A helix that displays alanine, threonine and valine among charged side chains poses a mixed chemical problem: a binder must cover the nonpolar surface without stranding the neighboring charges away from water. Here that helix lies beside a β-strand in the HicB-like antitoxin of toxin-antitoxin system domain-containing protein from Campylobacterales, and the binder is a 116-residue nanobody. Nothing was measured; all structures and outcomes are computed predictions.

Target sequence: MKKNLDYYMNLDYEIIVKKVKPEDGAGWFAYYKDFKGVMGDGESADEALQSAQEAFKAFVTVMLESKESIAEPNEADKSLRINISMPERLVKKIDDFIAPLHLTRSAFLQKVAMKEIGA

Starting nanobody: QVQLQESGGGLVQAGGSLRLSCAASGNISSNTVMGWYRQAPGKEREFVAGIFGGGRVYADSVKGRFTISRDNAKNTVYLQMNSLKPEDTAVYYCAAIDALTQERYWGQGTQVTVSS

The two are predicted to dock like this:
């Protein structure tokens, strides 16, 4: 089954709805967290949300027509903070290894884990 | 069947403004996204802006400088182009895309040339 407009419109994207500060005008503003430039406004929260969803419909339509991929909300790829224990000497070896590569510990550990599991 | 007619192109100095119009005729469904694409010489046609209902979407390269709008009574879509750059030089095409079927209609294009 092809991923069509209805498929994307029914995915669990995060939409942020905010009241506009008085100094910046009046009304409400909404946007899709995962898509730069997919946003809407209105005189109420409901209206702003509807406007943002209409913008998303336009976005999906254009992307599907161009046969470009559309990022999906991926709960499994969200960053999860975990606590681990490692020998101090191993941590120092890791830090020395990654320093000239400009990697964080987190980025290095993810890279090695993905390589080992074949992902 | 949908027919699209662009107008408003021309020659403009960098930093200037132009307003493009696209008059649509025929049976335009309520699921139709209207928009603008552009094609520079030797490049592929690229998306510029789209509008559906009150929702608008823009390519990153034009965000903050271009504004798409619609007059439903006239079946006309506009592209207000401000702070134009030589890189904006292209043939601009109006497009109508059915969101459900992906059926697409193009206008004939209007030339926009931005000189330094």

Numbering runs sequentially along each chain and follows no antibody scheme. At the start, binder V33, F47, F52, V57, I97 and A99 lie against the target helix between E54 and E65, while binder N31 hydrogen-bonds to target K57.

R104K in the binder's CDR3 produces tighter predicted binding than the starting design. Arginine and lysine both rest against target E65 and form a salt bridge with it, so the contacts do not explain the preference. K104 is carried forward.

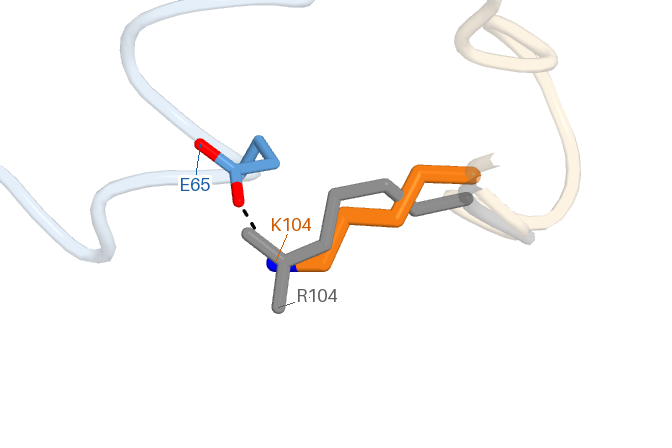
R104K beside target E65, with the old side chain gray, the new one orange and the target blue. Dashes in these pictures mark polar contacts in a single prediction; the text follows the consensus of the predictions, so the two can differ.

Modelled binding by the F52Y/G55D mutant falls far behind that of the best design so far. In CDR2, binder F52 covers target E54, K57 and A58, while binder G55 grazes target S51, E54 and A55. The mutant cannot be placed reliably. An aspartate near target E54 could be repelled, or the tyrosine hydroxyl could fit badly, but the pair does not separate these possibilities. Both are dropped.

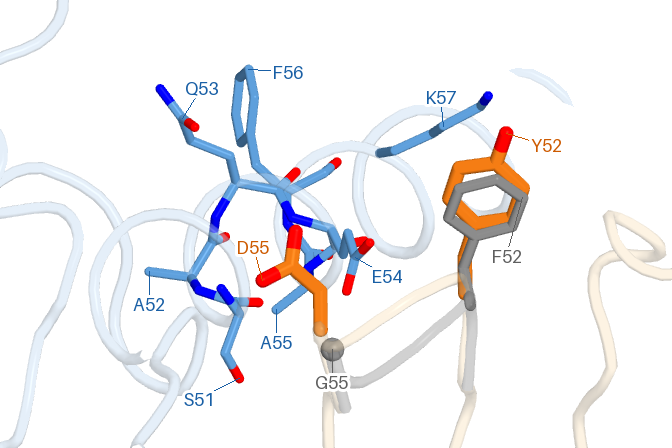
F52Y/G55D laid onto the earlier design's pose, with target S51 through K57.

Predicted affinity for the F52L/G54S mutant goes up. Leucine keeps the packing against target K57 and A58 but gives up that on E54. Binder G54 offered only a backbone hydrogen bond to target E54, whereas serine bonds to target S51 and E54 through both backbone and hydroxyl. This polar anchoring plausibly helps, although neither substitution can be credited alone. Both are kept.

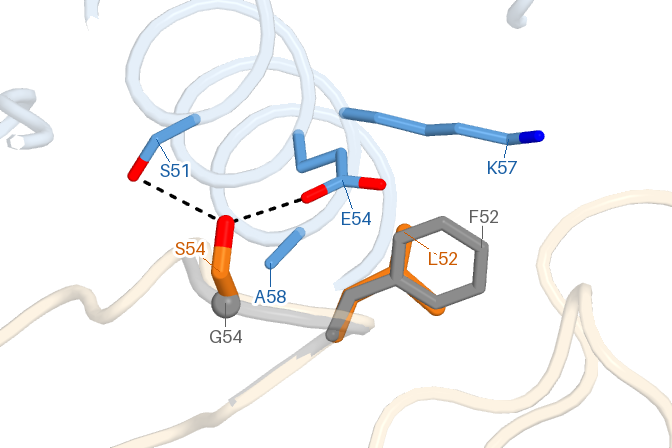
F52L/G54S with target S51, E54, K57 and A58, the old binder laid onto the new pose.

L52V produces looser predicted binding than the best design so far. Valine still touches target K57 and A58, but it is shorter and branches closer to the backbone, so it may fill the space less well. Leucine stays.

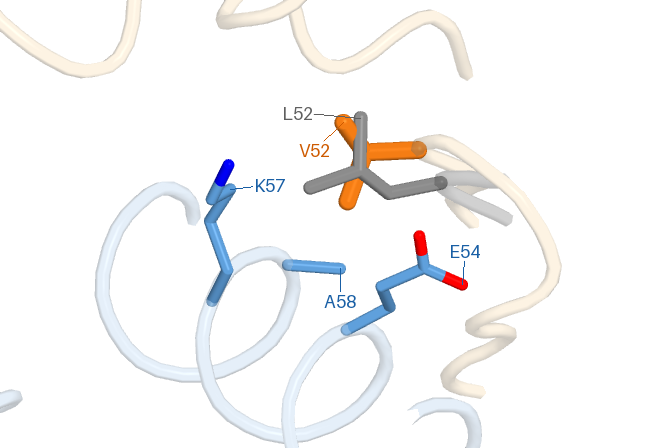
L52V beside target E54, K57 and A58.

Computed binding by the N31G/I97F mutant trails the best design so far by a wide margin, and no dependable pose emerges. Glycine removes the CDR1 amide that hydrogen-bonds to target K57, and phenylalanine puts a large ring where the CDR3 isoleucine fits against target T61 and E65. A lost bond, crowding or both could be responsible, and neither substitution is retained.

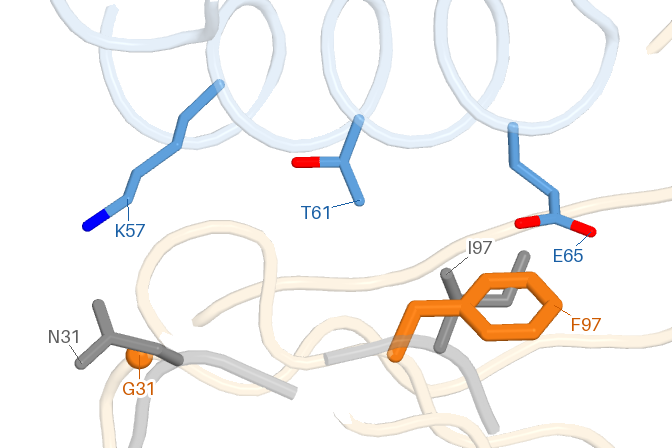
N31G/I97F with target K57, T61 and E65.

Predicted affinity for the K104Y mutant goes down. Tyrosine still leans on target E65, but the salt bridge disappears and the binder shifts. Since both lysine and arginine make that bridge, positive charge appears to be what suits this position. Lysine remains.

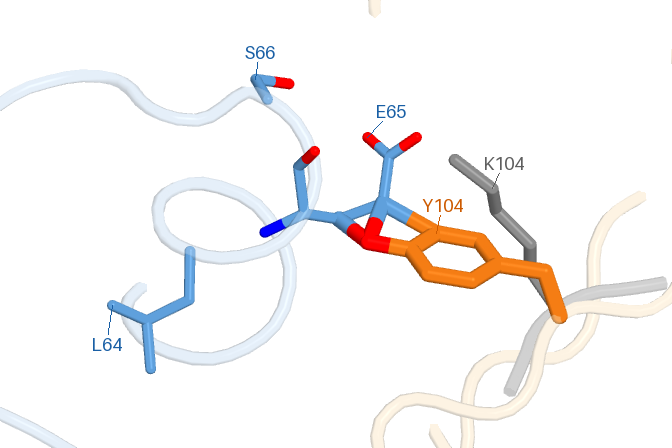
K104Y beside target L64, E65 and S66.

L52V/D98S produces much looser modelled binding than the best design so far, with no trustworthy placement. L52V alone cost less and preserved its contacts with target K57 and A58, which implicates D98S, by itself or together with valine. Binder D98 only brushes target T61, so its role may lie in shaping CDR3. The pair is discarded.

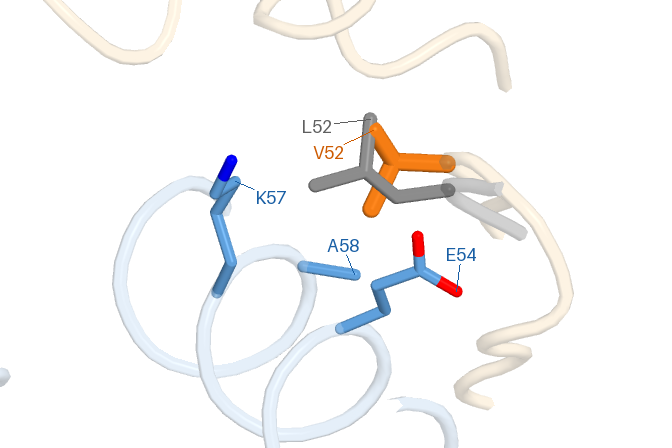
The L52V substitution of this pair, with target E54, K57 and A58.

Predicted binding by the I97V mutant falls short of the best design so far. Both side chains contact target T61 and E65, but valine is one carbon smaller and probably fits less snugly. Isoleucine is retained.

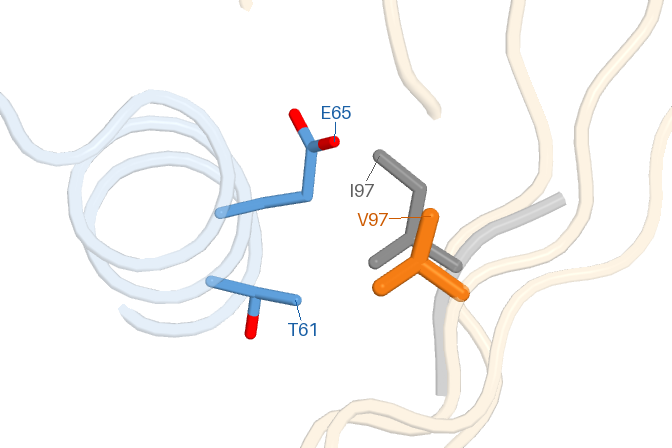
I97V beside target T61 and E65.

Expected affinity for the L52R mutant drops sharply, and its position on the target becomes uncertain. Leucine lies against target K57 and A58, so arginine would bring a long, positively charged side chain next to a lysine and a nonpolar methyl group. Charge and size are both plausible objections, and leucine stays.

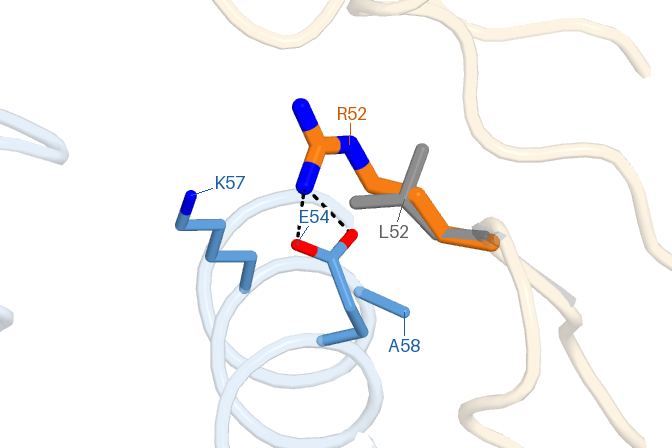
L52R beside target E54, K57 and A58.

R56Y in CDR2 produces tighter predicted binding than the best design so far. Arginine made a salt bridge to target D41. Tyrosine instead lies along target M39, G40 and D41, hydrogen-bonds to D41, and pairs its backbone with that of M39. A flat ring suits a strand where glycine leaves the surface open, and this fit seems to outweigh the lost charge pair. Elsewhere, binder A99 gains contact with target K57, and binder Q102 loses its hydrogen bond to the backbone of target E65. Y56 is carried forward.

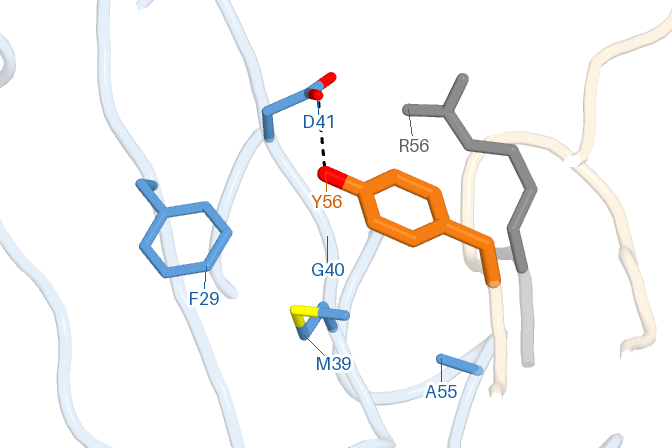
R56Y with target F29, M39, G40, D41 and A55.

Modelled binding by the Y58Q/A99S mutant surpasses that of the best design so far. In CDR2, glutamine preserves tyrosine's backbone hydrogen bond with target G37 and its packing against target M39. In CDR3, serine keeps alanine's contact with target T61 but not K57. Binder Q102 regains its bond to target E65, while binder K63 loses its packing and hydrogen bond with target K36. These mixed changes offer no clear explanation for the gain. Both substitutions are kept.

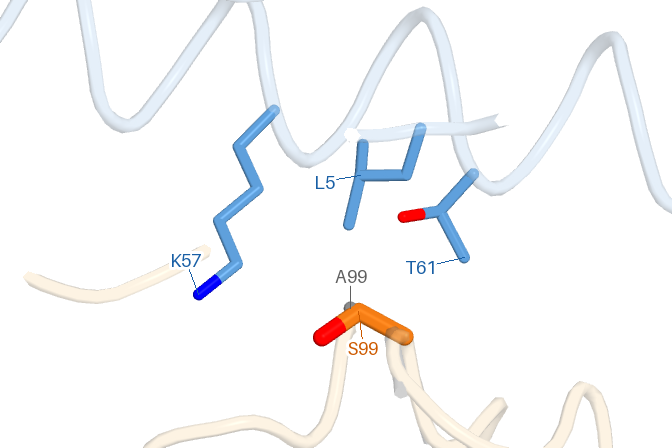
The A99S substitution with target L5, K57 and T61.

Predicted affinity for the L52F/Q58Y mutant, which restores two starting residues, goes down. Phenylalanine reaches target E54 again, tyrosine makes the same contacts as glutamine, and binder Y56 picks up packing on target D41 that had lapsed. The contacts do not account for the decline, a reminder that touching more of the target need not help. L52 and Q58 remain in the binder.

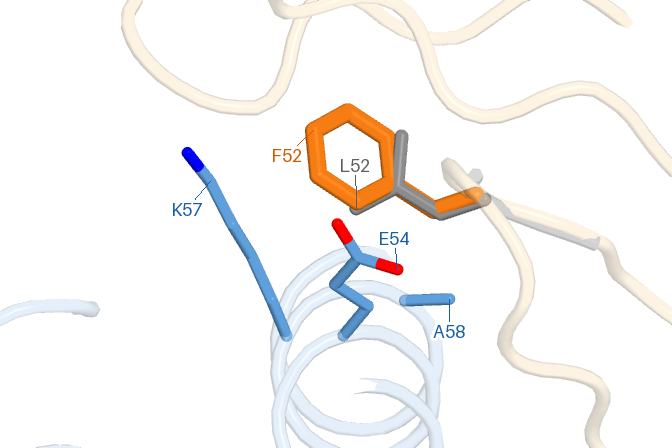
The L52F substitution with target E54, K57 and A58.

V33S/L52W produces far looser computed binding than the best design so far and leaves the pose unresolved. Binder V33, in CDR1, covers target A58 and T61, and binder L52 also meets target A58. Serine may be too polar for this patch, or tryptophan too bulky. Neither is adopted.

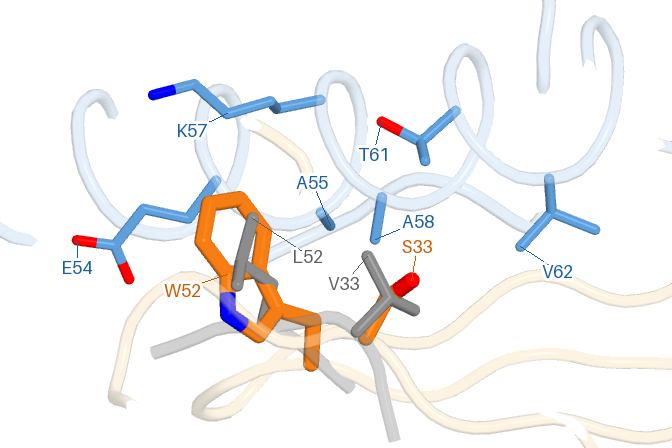
V33S/L52W with target E54, A55, K57, A58, T61 and V62.

Predicted binding by the Y56P/K104R mutant lags far behind the best design so far, with no reliable pose. Arginine formed the salt bridge to target E65 in the starting design, so proline is the likelier cause. It has no ring able to lie flat on target M39 and G40, and its constrained backbone lacks the NH used in strand pairing. Both substitutions are dropped.

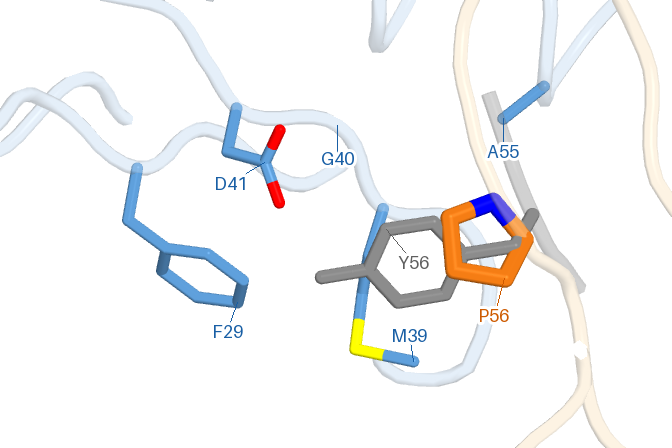
Y56P laid onto the earlier design's pose, with target F29, M39, G40, D41 and A55.

Expected affinity for the G55Y mutant falls steeply, and the binder no longer settles convincingly. The glycine sits close to target M39, S51, E54 and A55 while hardly engaging them. Together with the earlier mutant containing G55D, this suggests little room for a side chain, or a turn that needs glycine's flexibility. Glycine stays.

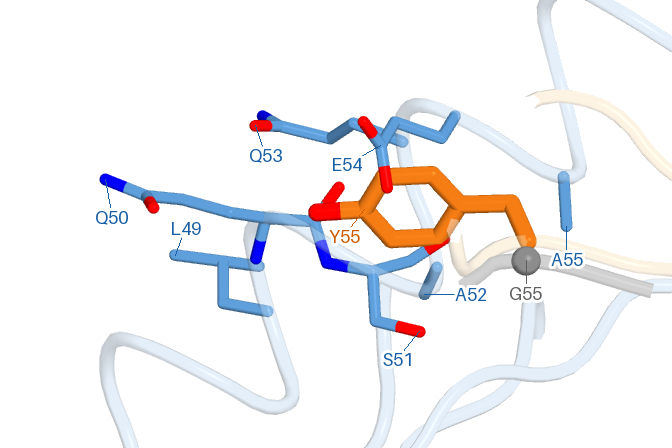
G55Y laid onto the earlier design's pose, with target L49 through A55.

L52P/S99T produces much looser predicted binding than the best design so far, and the complex cannot be modelled with confidence. Proline could distort CDR2 and forfeit leucine's packing on target K57 and A58, while threonine adds bulk beside target T61. Their effects cannot be separated, and neither is kept.

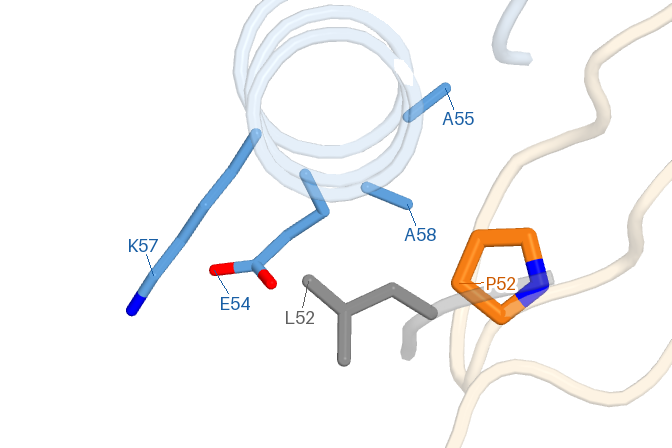
The L52P substitution with target E54, A55, K57 and A58.

Modelled binding by the G53D/S99T mutant is far below that of the best design so far. Aspartate, like the CDR2 glycine it replaces, only skims target E54, and threonine touches target K57 as well as T61. However, binder N31 loses its hydrogen bond to target K57, and binder S54 loses its bonds to target E54. Repulsion between the acids could contribute, but S99T appears in both this mutant and the previous one and may share the blame. The pair is discarded.

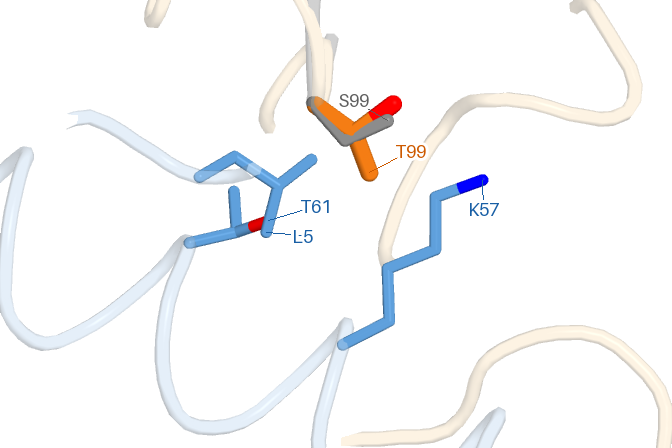
The S99T substitution with target L5, K57 and T61.

The best design overall carries F52L/G54S/R56Y/Y58Q/A99S/R104K. It is predicted to bind far better than the start, with a confidently modelled interface.

Final nanobody: QVQLQESGGGLVQAGGSLRLSCAASGNISSNTVMGWYRQAPGKEREFVAGILGSGYVQADSVKGRFTISRDNAKNTVYLQMNSLKPEDTAVYYCAAIDSLTQEKYWGQGTQVTVSS

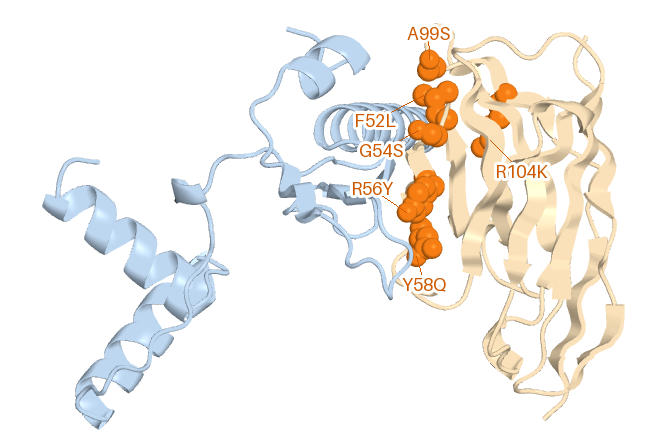
The final complex, with the target pale blue, the binder pale orange and side chains that differ from the start as orange spheres.

For this target, the predictions favor medium-sized nonpolar side chains over the middle of the helix: binder V33, L52 and I97 around target A58 and T61, supported by binder F47 and V57. Polar partners flank them, with binder S54 bonding to target S51 and E54, binder N31 to target K57, and binder Q102 and a positive K104 to target E65. Along the neighboring strand and loop, they favor backbone pairing through binder positions 56 and 58, with an aromatic ring at 56. Glutamine at 58 and serine at 99 are favored as a pair.

In the binder, the predictions argue against shortening positions 52 or 97 to valine, placing arginine at 52, replacing the charge at 104 with tyrosine, or adding bulk at G55. Paired substitutions also warn, less decisively, against proline in CDR2, acidic residues near target E54, and replacing binder D98.